A helical minibinder against an Actinosynnema anti-sigma factor antagonist

We start with a minibinder of 81 residues whose three helices and connecting loops lie against a largely helical surface of its target, an anti-sigma factor antagonist from Actinosynnema.

Target sequence: MGLKVSKHRVDHGEGSFLVAGISGVVDLFTSPKLWTELVVEEIDEGAFLVVLDLERVESLDHHGLGVLAGALARVRANGGALALAGVGETVLDALELARFDEIIPIADTVEEAIAMASGEEPAP

Starting binder: SRRARRLREQLEFLEYFRNFRRGGGFQRYFRNYRRAPRNGRSRRRVRREYEAAEKIFEEILEKVEERVEEEMEELEEEEEQ

This is the structural model for those sequences.
């Protein structure tokens, strides 16, 4: 029940997106690692165009939702965009429980998520 | 029932987020706006980030509270049947 975060960059138009692939379980015990690897190491260092690939996330509880909300806030405060991709039924249920589907763009694929985020918020 | 379980999860979520703002979680992630940042972030940037987080969490709480009221009413109707 661990958490892994993979990271790579994808150029799209004039921007460069951080694509962070998350696998495993996001809960009380793993959310600090997710915060560190996503927010401290990337967003705080200037990655303001972000796609989170959740295809391999087995489950996500309200601790994980807190990390997503915080990451979104930091990205948006800096003029960027954050979108989700590859959301399975279990994770979608968790997102809808908290109405995150009304707050964060959700796409089927990383490519669609990049396209959505490119059209919404330019980089600062 | 499924609705009762869903309602319990939503109530736990509300409690978590209310406490997250008051307790250590929210403060831990966002309290840096009162210190000089170490990673090139200005105090103004950190303050904007904190204020944005408060707005997003407030929006989340409002939406979930509305959904919980709806679920409680529907649960009461199910139990009367």
């Amino acid at each position: 029940m661990g958490l892994k975060v993979s990271k790579h960059r994808v150029d799209h138009g004039e921007g460069s997106f951080l694509v962070a692939g998350i696998s495993g379980v996001v809960d009380l015990f793993t959310s600090p690692k997710l915060w560190t690897e996503l927010v401290v190491e990337e967003i705080d260092e200037g990655a303001f165009l972000v796609v989170l690939d959740l295809e391999r996330v087995e489950s996500l509880d309200h601790h994980g939702l807190g990390v997503l909300a915080g990451a979104l806030a930091r990205v948006r405060a800096n003029g960027g965009a954050l979108a989700l991709a590859g959301v399975g039924e279990t994770v979608l249920d968790a997102l809808e429980l908290a109405r995150f589907d009304e707050i964060i763009p959700i796409a089927d694929t990383v490519e669609e998520a990049i396209a959505m985020a490119s059209g919404e918020e330019p980089a600062p | 029932s499924r609705r009762a379980r869903r309602l319990r999860e939503q109530l736990e979520f509300l409690e978590y987020f209310r406490n997250f703002r008051r307790g250590g979680g929210f403060q831990r992630y966002f309290r840096n706006y009162r210190r000089a940042p170490r990673n090139g972030r200005s105090r103004r940037r950190v303050r904007r980030e904190y204020e944005a987080a408060e707005k997003i969490f407030e929006e989340i709480l409002e939406k979930v509270e509305e959904r919980v009221e709806e679920e409680m009413e529907e649960l009461e109707e199910e139990e009367e049947q």

The binder's first helix sets Q10, F13 and Y16 against target H62, H63, L65, L97 and A98. Binder Y29 and F30 meet target W35, while R41, R45, R48 and E49 face a polar patch around target D44, R74 and N78. The third helix continues across a hydrophobic stretch, from target A69 and A73 to F100 and I103.

Every structure and outcome here is a computer prediction, untested by experiment. Each candidate makes replacements in the binder and is compared with the incumbent, the best design so far.

We begin with R28G, in the second helix, where the arginine only grazes target P32. Predicted affinity decreases, and the candidate cannot be placed reliably on the target. So faint a contact hardly explains this; glycine's flexibility may weaken the helix.

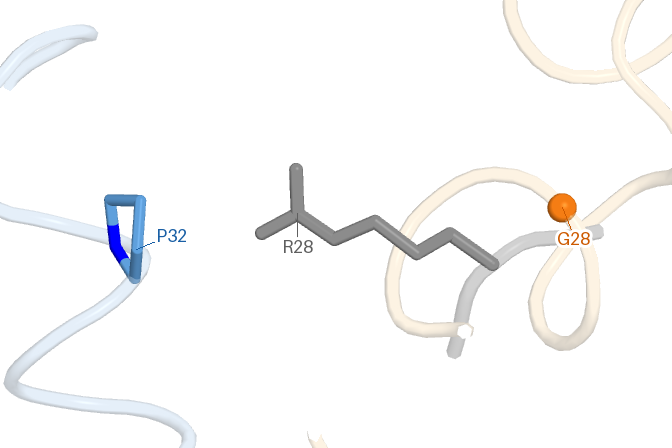
R28G beside target P32, with the old side chain in gray, the new in orange and target residues in blue. Here and below, any dashes link polar atoms that lie close in one sampled model; only those that persist from model to model count as bonds in the text.

Next comes Y16H/Y29Q/I60Y. Binder Y16 rests against target H62 and H63, Y29 meets W35, V67 and R74, and I60 lies against F100 and I103. Predicted binding is reduced, with no dependable arrangement of the complex. Tyrosine may crowd position 60, but any of the replacements could be responsible.

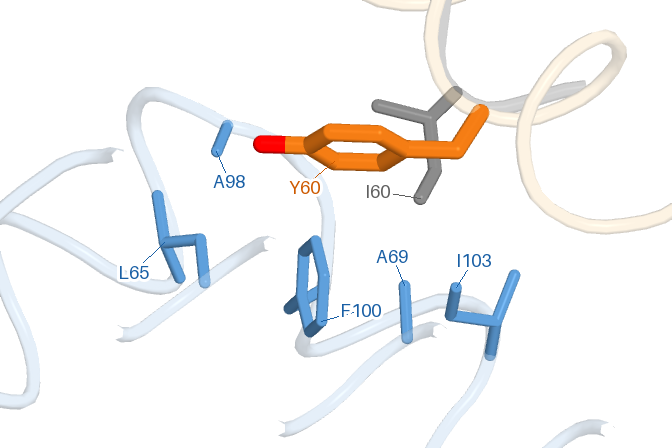
I60Y among target L65, A69, A98, F100 and I103.

Y16F removes just the hydroxyl from the ring that meets target H62 and H63. Predicted binding is essentially unchanged, and we keep the incumbent. Phenylalanine touches the same histidines, suggesting that the hydroxyl is dispensable.

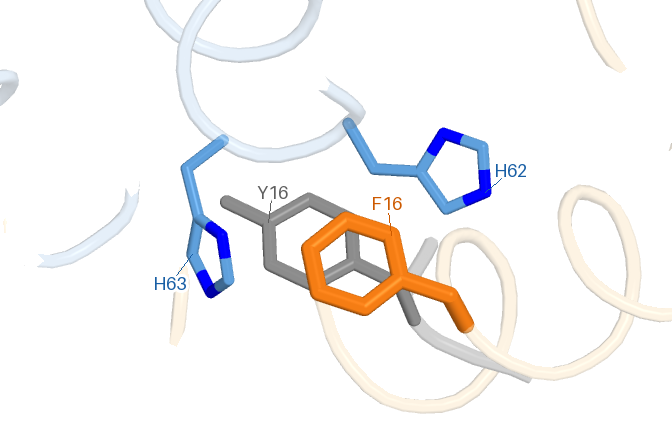
Y16F beside target H62 and H63.

R48Q changes a third-helix arginine that hydrogen-bonds to target N78 and the backbone of A77. It is predicted to impair binding, and the binder's placement becomes uncertain. Glutamine is shorter and uncharged, so it probably cannot serve this helix end as arginine does.

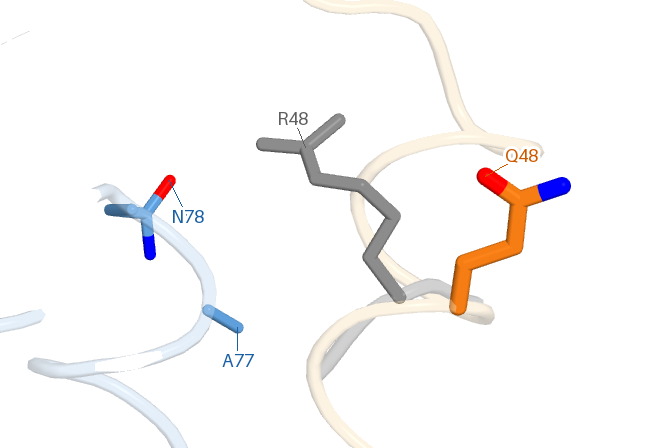
R48Q near target A77 and N78, with the variant overlaid on the earlier pose.

In N39H/I60L/K63R, the binder's loop asparagine skims target D44 and E45, I60 meets F100 and I103, and K63 forms a salt bridge with E102. Predicted affinity falls, and no reliable complex emerges. Hydrophobicity at 60 and charge at 63 are conserved, so shape may matter, although the loop replacement could equally be the cause.

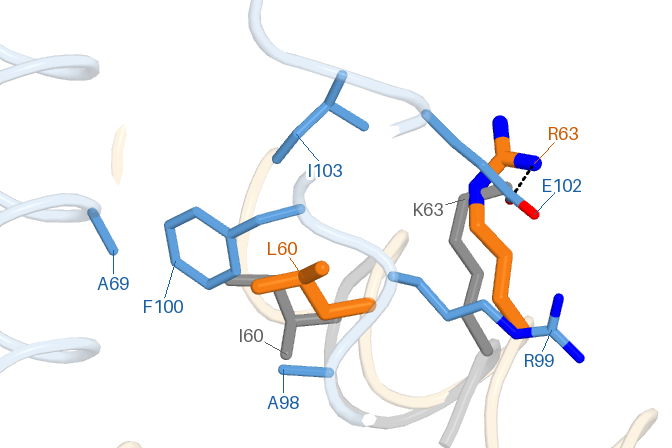
I60L and K63R near target A98, R99, F100, E102 and I103.

Now take N39Q/R45Y/F57V. Binder N39 lies at the edge of target D44 and E45, R45 hydrogen-bonds to N78 and the backbones of I43 and D44, and F57 covers A69. The combination is predicted to destabilize the complex, leaving its geometry unresolved. Tyrosine is unlikely to reproduce arginine's bonding, and valine covers less surface than phenylalanine; either could contribute.

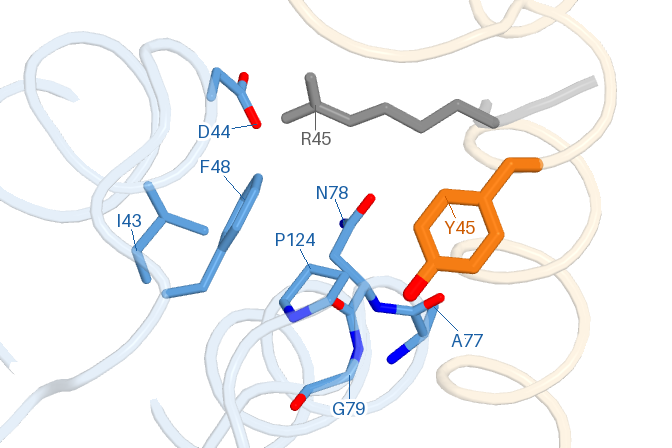
R45Y near target I43, D44, F48 and N78, with the variant overlaid on the earlier pose.

Y16E/F17Y/I60T changes the ring against target H62 and H63, a neighboring ring that brushes H62, L65 and G66, and the isoleucine against F100 and I103. Predicted binding is reduced, with no trustworthy placement. Each replacement adds polarity, which may collectively suit this surface poorly.

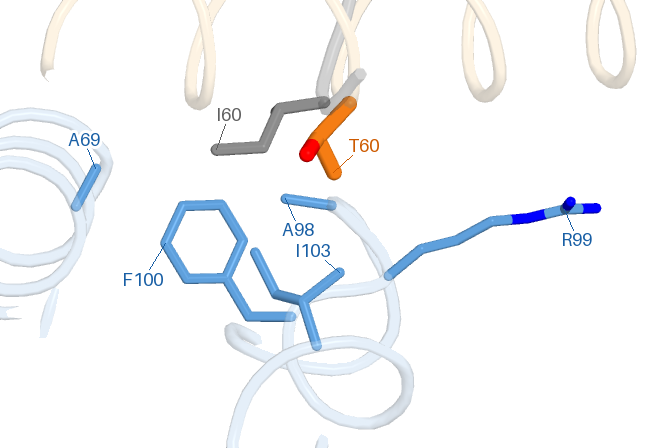
I60T among target A69, A98, F100 and I103.

With Q10R we move along the first helix, to a glutamine resting on target L97. Predicted affinity increases greatly, and this candidate becomes the incumbent. Arginine keeps that contact, forms a salt bridge with target E96, and hydrogen-bonds to the backbones of E96 and L97. Binder R6 also engages target D93. The likely explanation is that a long, positive side chain can lie across the leucine while reaching the acid and exposed carbonyls at this helix end.

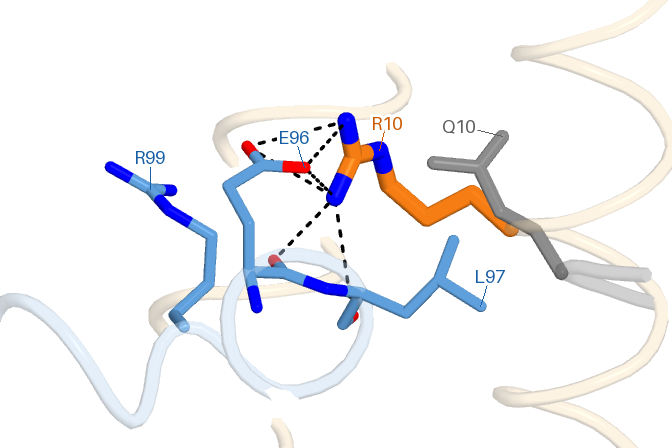
Q10R beside target E96, L97 and R99.

On that background we try Y16F/I56L/R67A, at positions touching target H62 and H63, L72 and A73, and R99, respectively. Predicted binding is about the same, so the incumbent stays. The old contacts persist, and leucine also reaches target A69. These replacements appear tolerable together, though gains and losses could cancel.

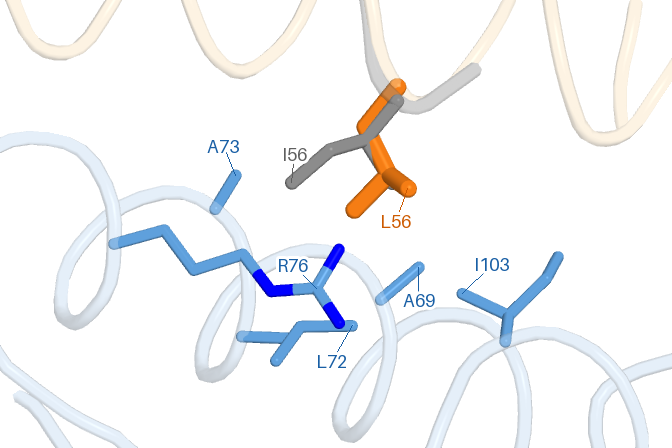
I56L beside target A69, L72 and A73.

Y16L/R45T/R67Y alters the ring on the target's histidines, the arginine bonded to the backbones of I43 and D44, and the arginine against R99. Predicted affinity drops sharply, and the binder shifts. Leucine retains only H62, threonine finds no lasting contact, and binder R10 loses its salt bridge with E96. A new hydrogen bond from Y67 to target E102 apparently cannot offset these losses.

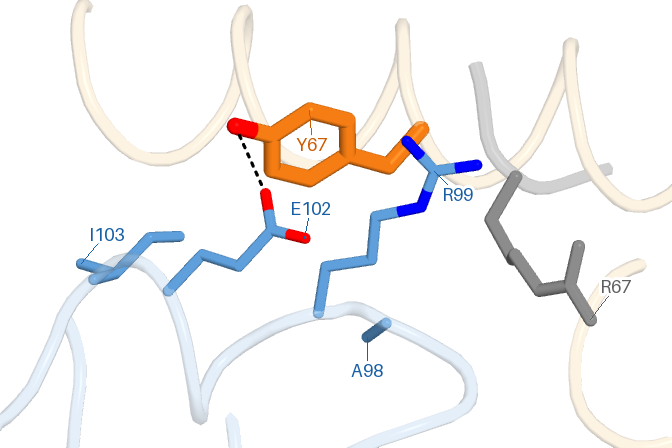
R67Y near target R99 and E102, with the old binder overlaid on the new pose.

In R41Y/I56K/E59D, the loop arginine pairs with target D44, I56 sits against L72 and A73, and E59 touches I103. The set is predicted to impair binding severely, with no settled position for the binder. Placing a lysine charge on a hydrophobic patch is a plausible cause, though it is not tested alone.

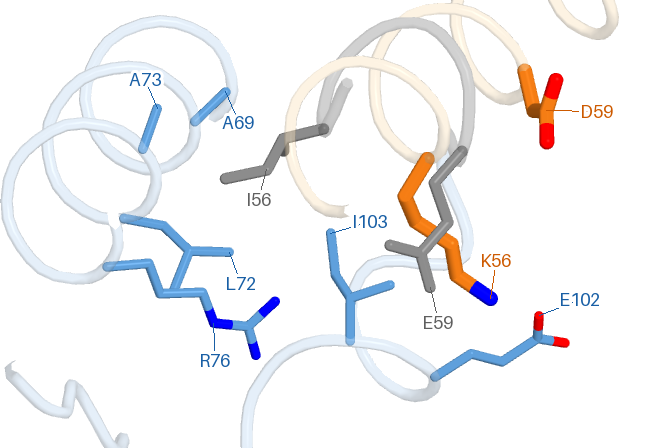
I56K and E59D near target L72, A73, E102 and I103.

E12L/R41Q/R48Q changes a glutamate that grazes target H62, the arginine paired with D44, and the arginine bonded to A77 and N78. Predicted binding is greatly reduced, and the arrangement is uncertain. R48Q was unfavorable alone in the starting design, so it probably contributes here.

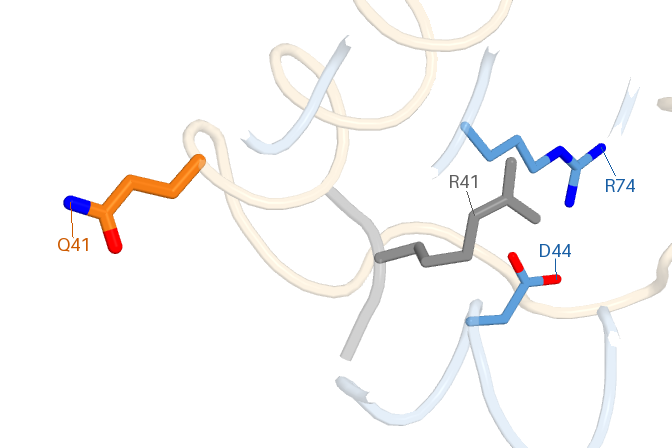
R41Q near target D44 and R74, with the variant overlaid on the earlier pose.

R22E reverses a charge at a first-helix position with no persistent target contact. Predicted affinity holds about level, and the incumbent remains. Glutamate makes no steady contact either, which probably explains the tolerance.

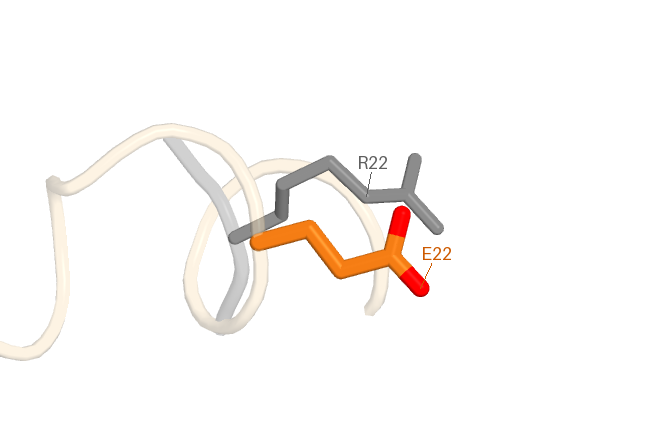
R22E, with no target residue close enough to be drawn.

Consider F13N/Y16E/R67D. Binder F13 nestles among target H62, L65, L97 and A98, Y16 meets H62 and H63, and R67 touches R99. These replacements are predicted to destabilize the complex strongly, and no reliable placement is found. Exchanging both rings for polar groups likely strips the first helix of much of its nonpolar contact.

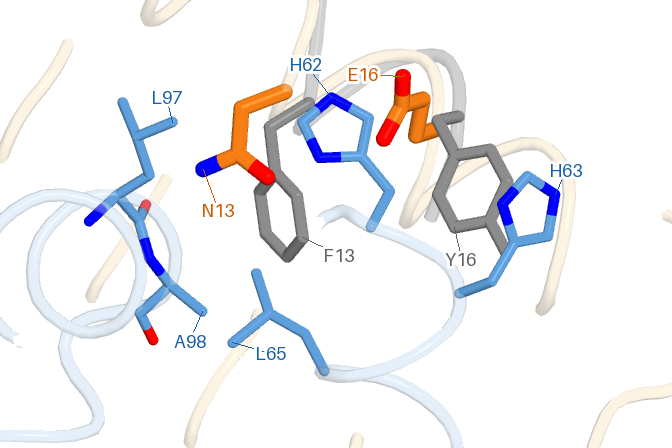
F13N and Y16E near target H62, H63, L65, L97 and A98, with the variant overlaid on the earlier pose.

R6V/F30Y/A52Q replaces an arginine that forms salt bridges with target D93 and E96, a loop phenylalanine over G70, and an alanine against A77. Predicted affinity decreases markedly. Tyrosine hydrogen-bonds to target R74 and glutamine reaches A73 and R76, but valine only skims L97, and the bridge from binder R10 to E96 disappears. Losing those charge pairs may outweigh the new contacts.

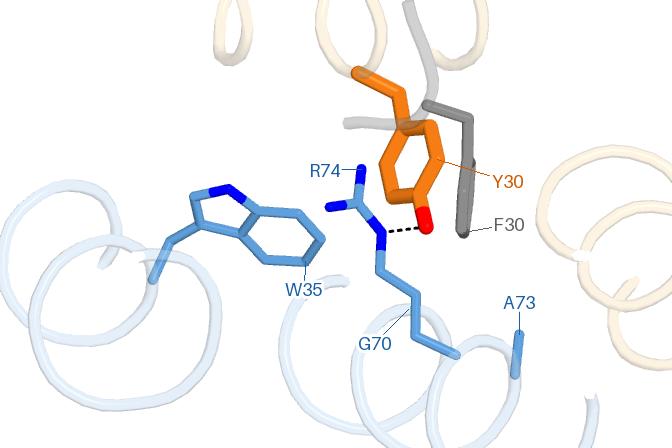
F30Y among target W35, G70, A73 and R74.

R67A by itself shortens the side chain lying against target R99. Predicted binding is reduced. Alanine scarcely reaches R99, binder K63 loses its backbone hydrogen bond to that residue, and R10 again loses its bridge to E96. The long side chain may steady this region, although the same replacement was tolerated alongside Y16F/I56L, so its value seems to depend on context.

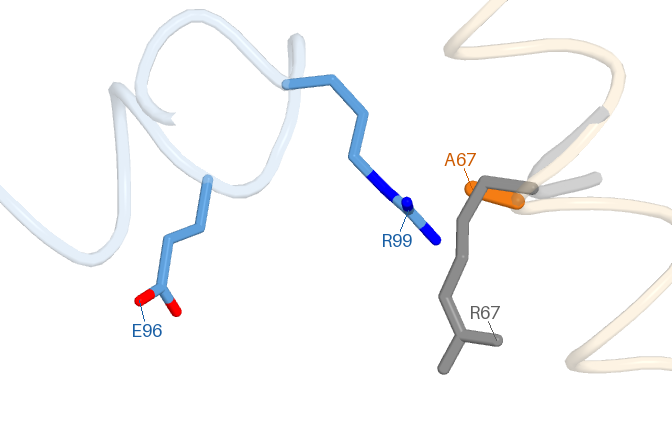
R67A near target E96 and R99.

R41D reverses the charge of a loop residue that pairs with target D44 but also sits near positively charged R74. Predicted binding is roughly unchanged, and we retain the incumbent. Aspartate makes no lasting contact, and binder R45 loses touch with target I43 and F48. Perhaps the arginine's attraction and repulsion nearly cancelled.

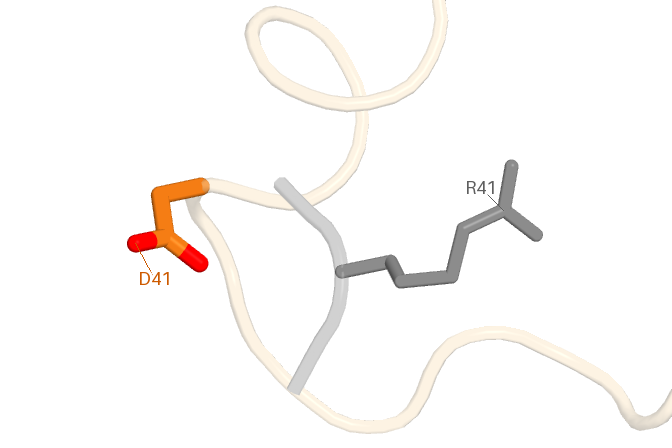
R41D, with the old binder overlaid on the new pose and no target residue close enough to be drawn.

F13I/Y16F/A53L changes the ring among target H62, L65, L97 and A98, the ring on H62 and H63, and an alanine just brushing A73. It is predicted to improve binding and becomes the incumbent. Isoleucine gives up L65, while neighboring binder F17 now settles against L65 and F100. F16 keeps both histidines, and L53 makes fuller contact with A73. A closer hydrophobic fit is the likely reason. Y16F was neutral alone earlier, which points toward the other replacements without separating them.

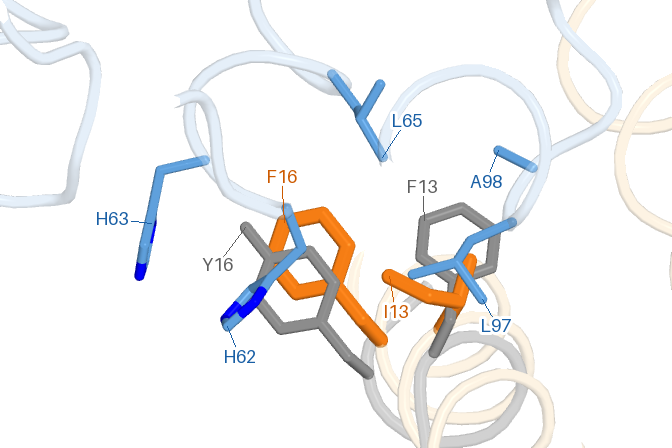
F13I and Y16F among target H62, H63, L65, L97 and A98.

R10Y/E59Y/I60F puts aromatic rings in place of the arginine bonded to target E96 and L97, the glutamate against I103, and the isoleucine against F100. Predicted affinity falls steeply, with no dependable complex. Tyrosine cannot supply the salt bridge at position 10, and the other rings may crowd the third helix's contacts.

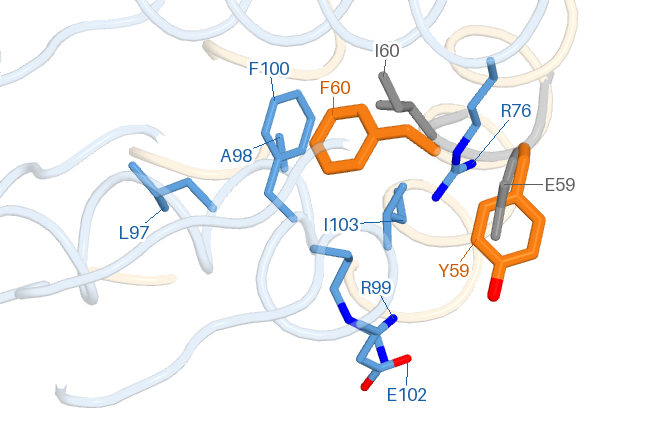
I60F and E59Y near target F100, E102 and I103, with the variant overlaid on the earlier pose.

The best design overall therefore carries Q10R/F13I/Y16F/A53L. Its predicted binding is greatly improved over the start, and its interface is modelled with confidence.

Final binder: SRRARRLRERLEILEFFRNFRRGGGFQRYFRNYRRAPRNGRSRRRVRREYEALEKIFEEILEKVEERVEEEMEELEEEEEQ

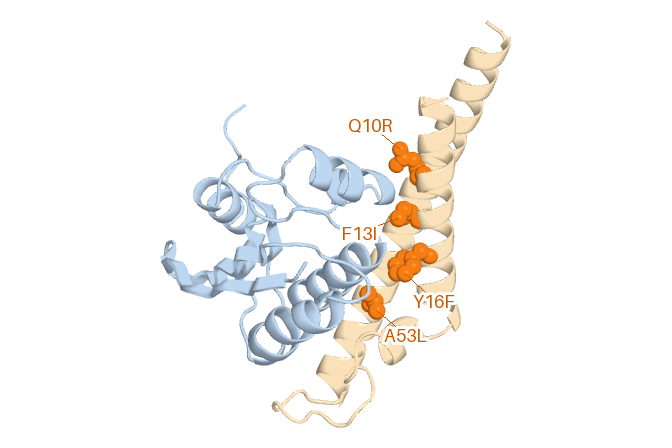
The final complex, with the target in pale blue, the binder in pale orange and side chains that differ from the start as orange spheres.

So what does this target want? The predictions favor positive charge facing target D93 and E96. Arginine at binder position 10 has the clearest support, with R6 a likely partner. Beside it they favor hydrophobic side chains at 13, 16 and 17 against target H62, H63, L65, L97 and F100, with either tyrosine or phenylalanine at 16.

Along the binder's third helix, they favor aliphatic residues at 53, 56 and 60, together with F57, covering target A69, L72, A73 and F100. Every candidate that replaced I60 had lower predicted affinity, though always with other changes present. At the polar edges, they favor R48 and probably R45 bonding around target N78, and long side chains at 63 and 67 near target R99, with K63 pairing with E102. Binder positions 22 and 41 tolerate charge reversal.

The predictions argue against glycine at 28, glutamine at 48, and combinations that make the hydrophobic contacts polar or break the charge pairs with the target's acidic patch at D93 and E96.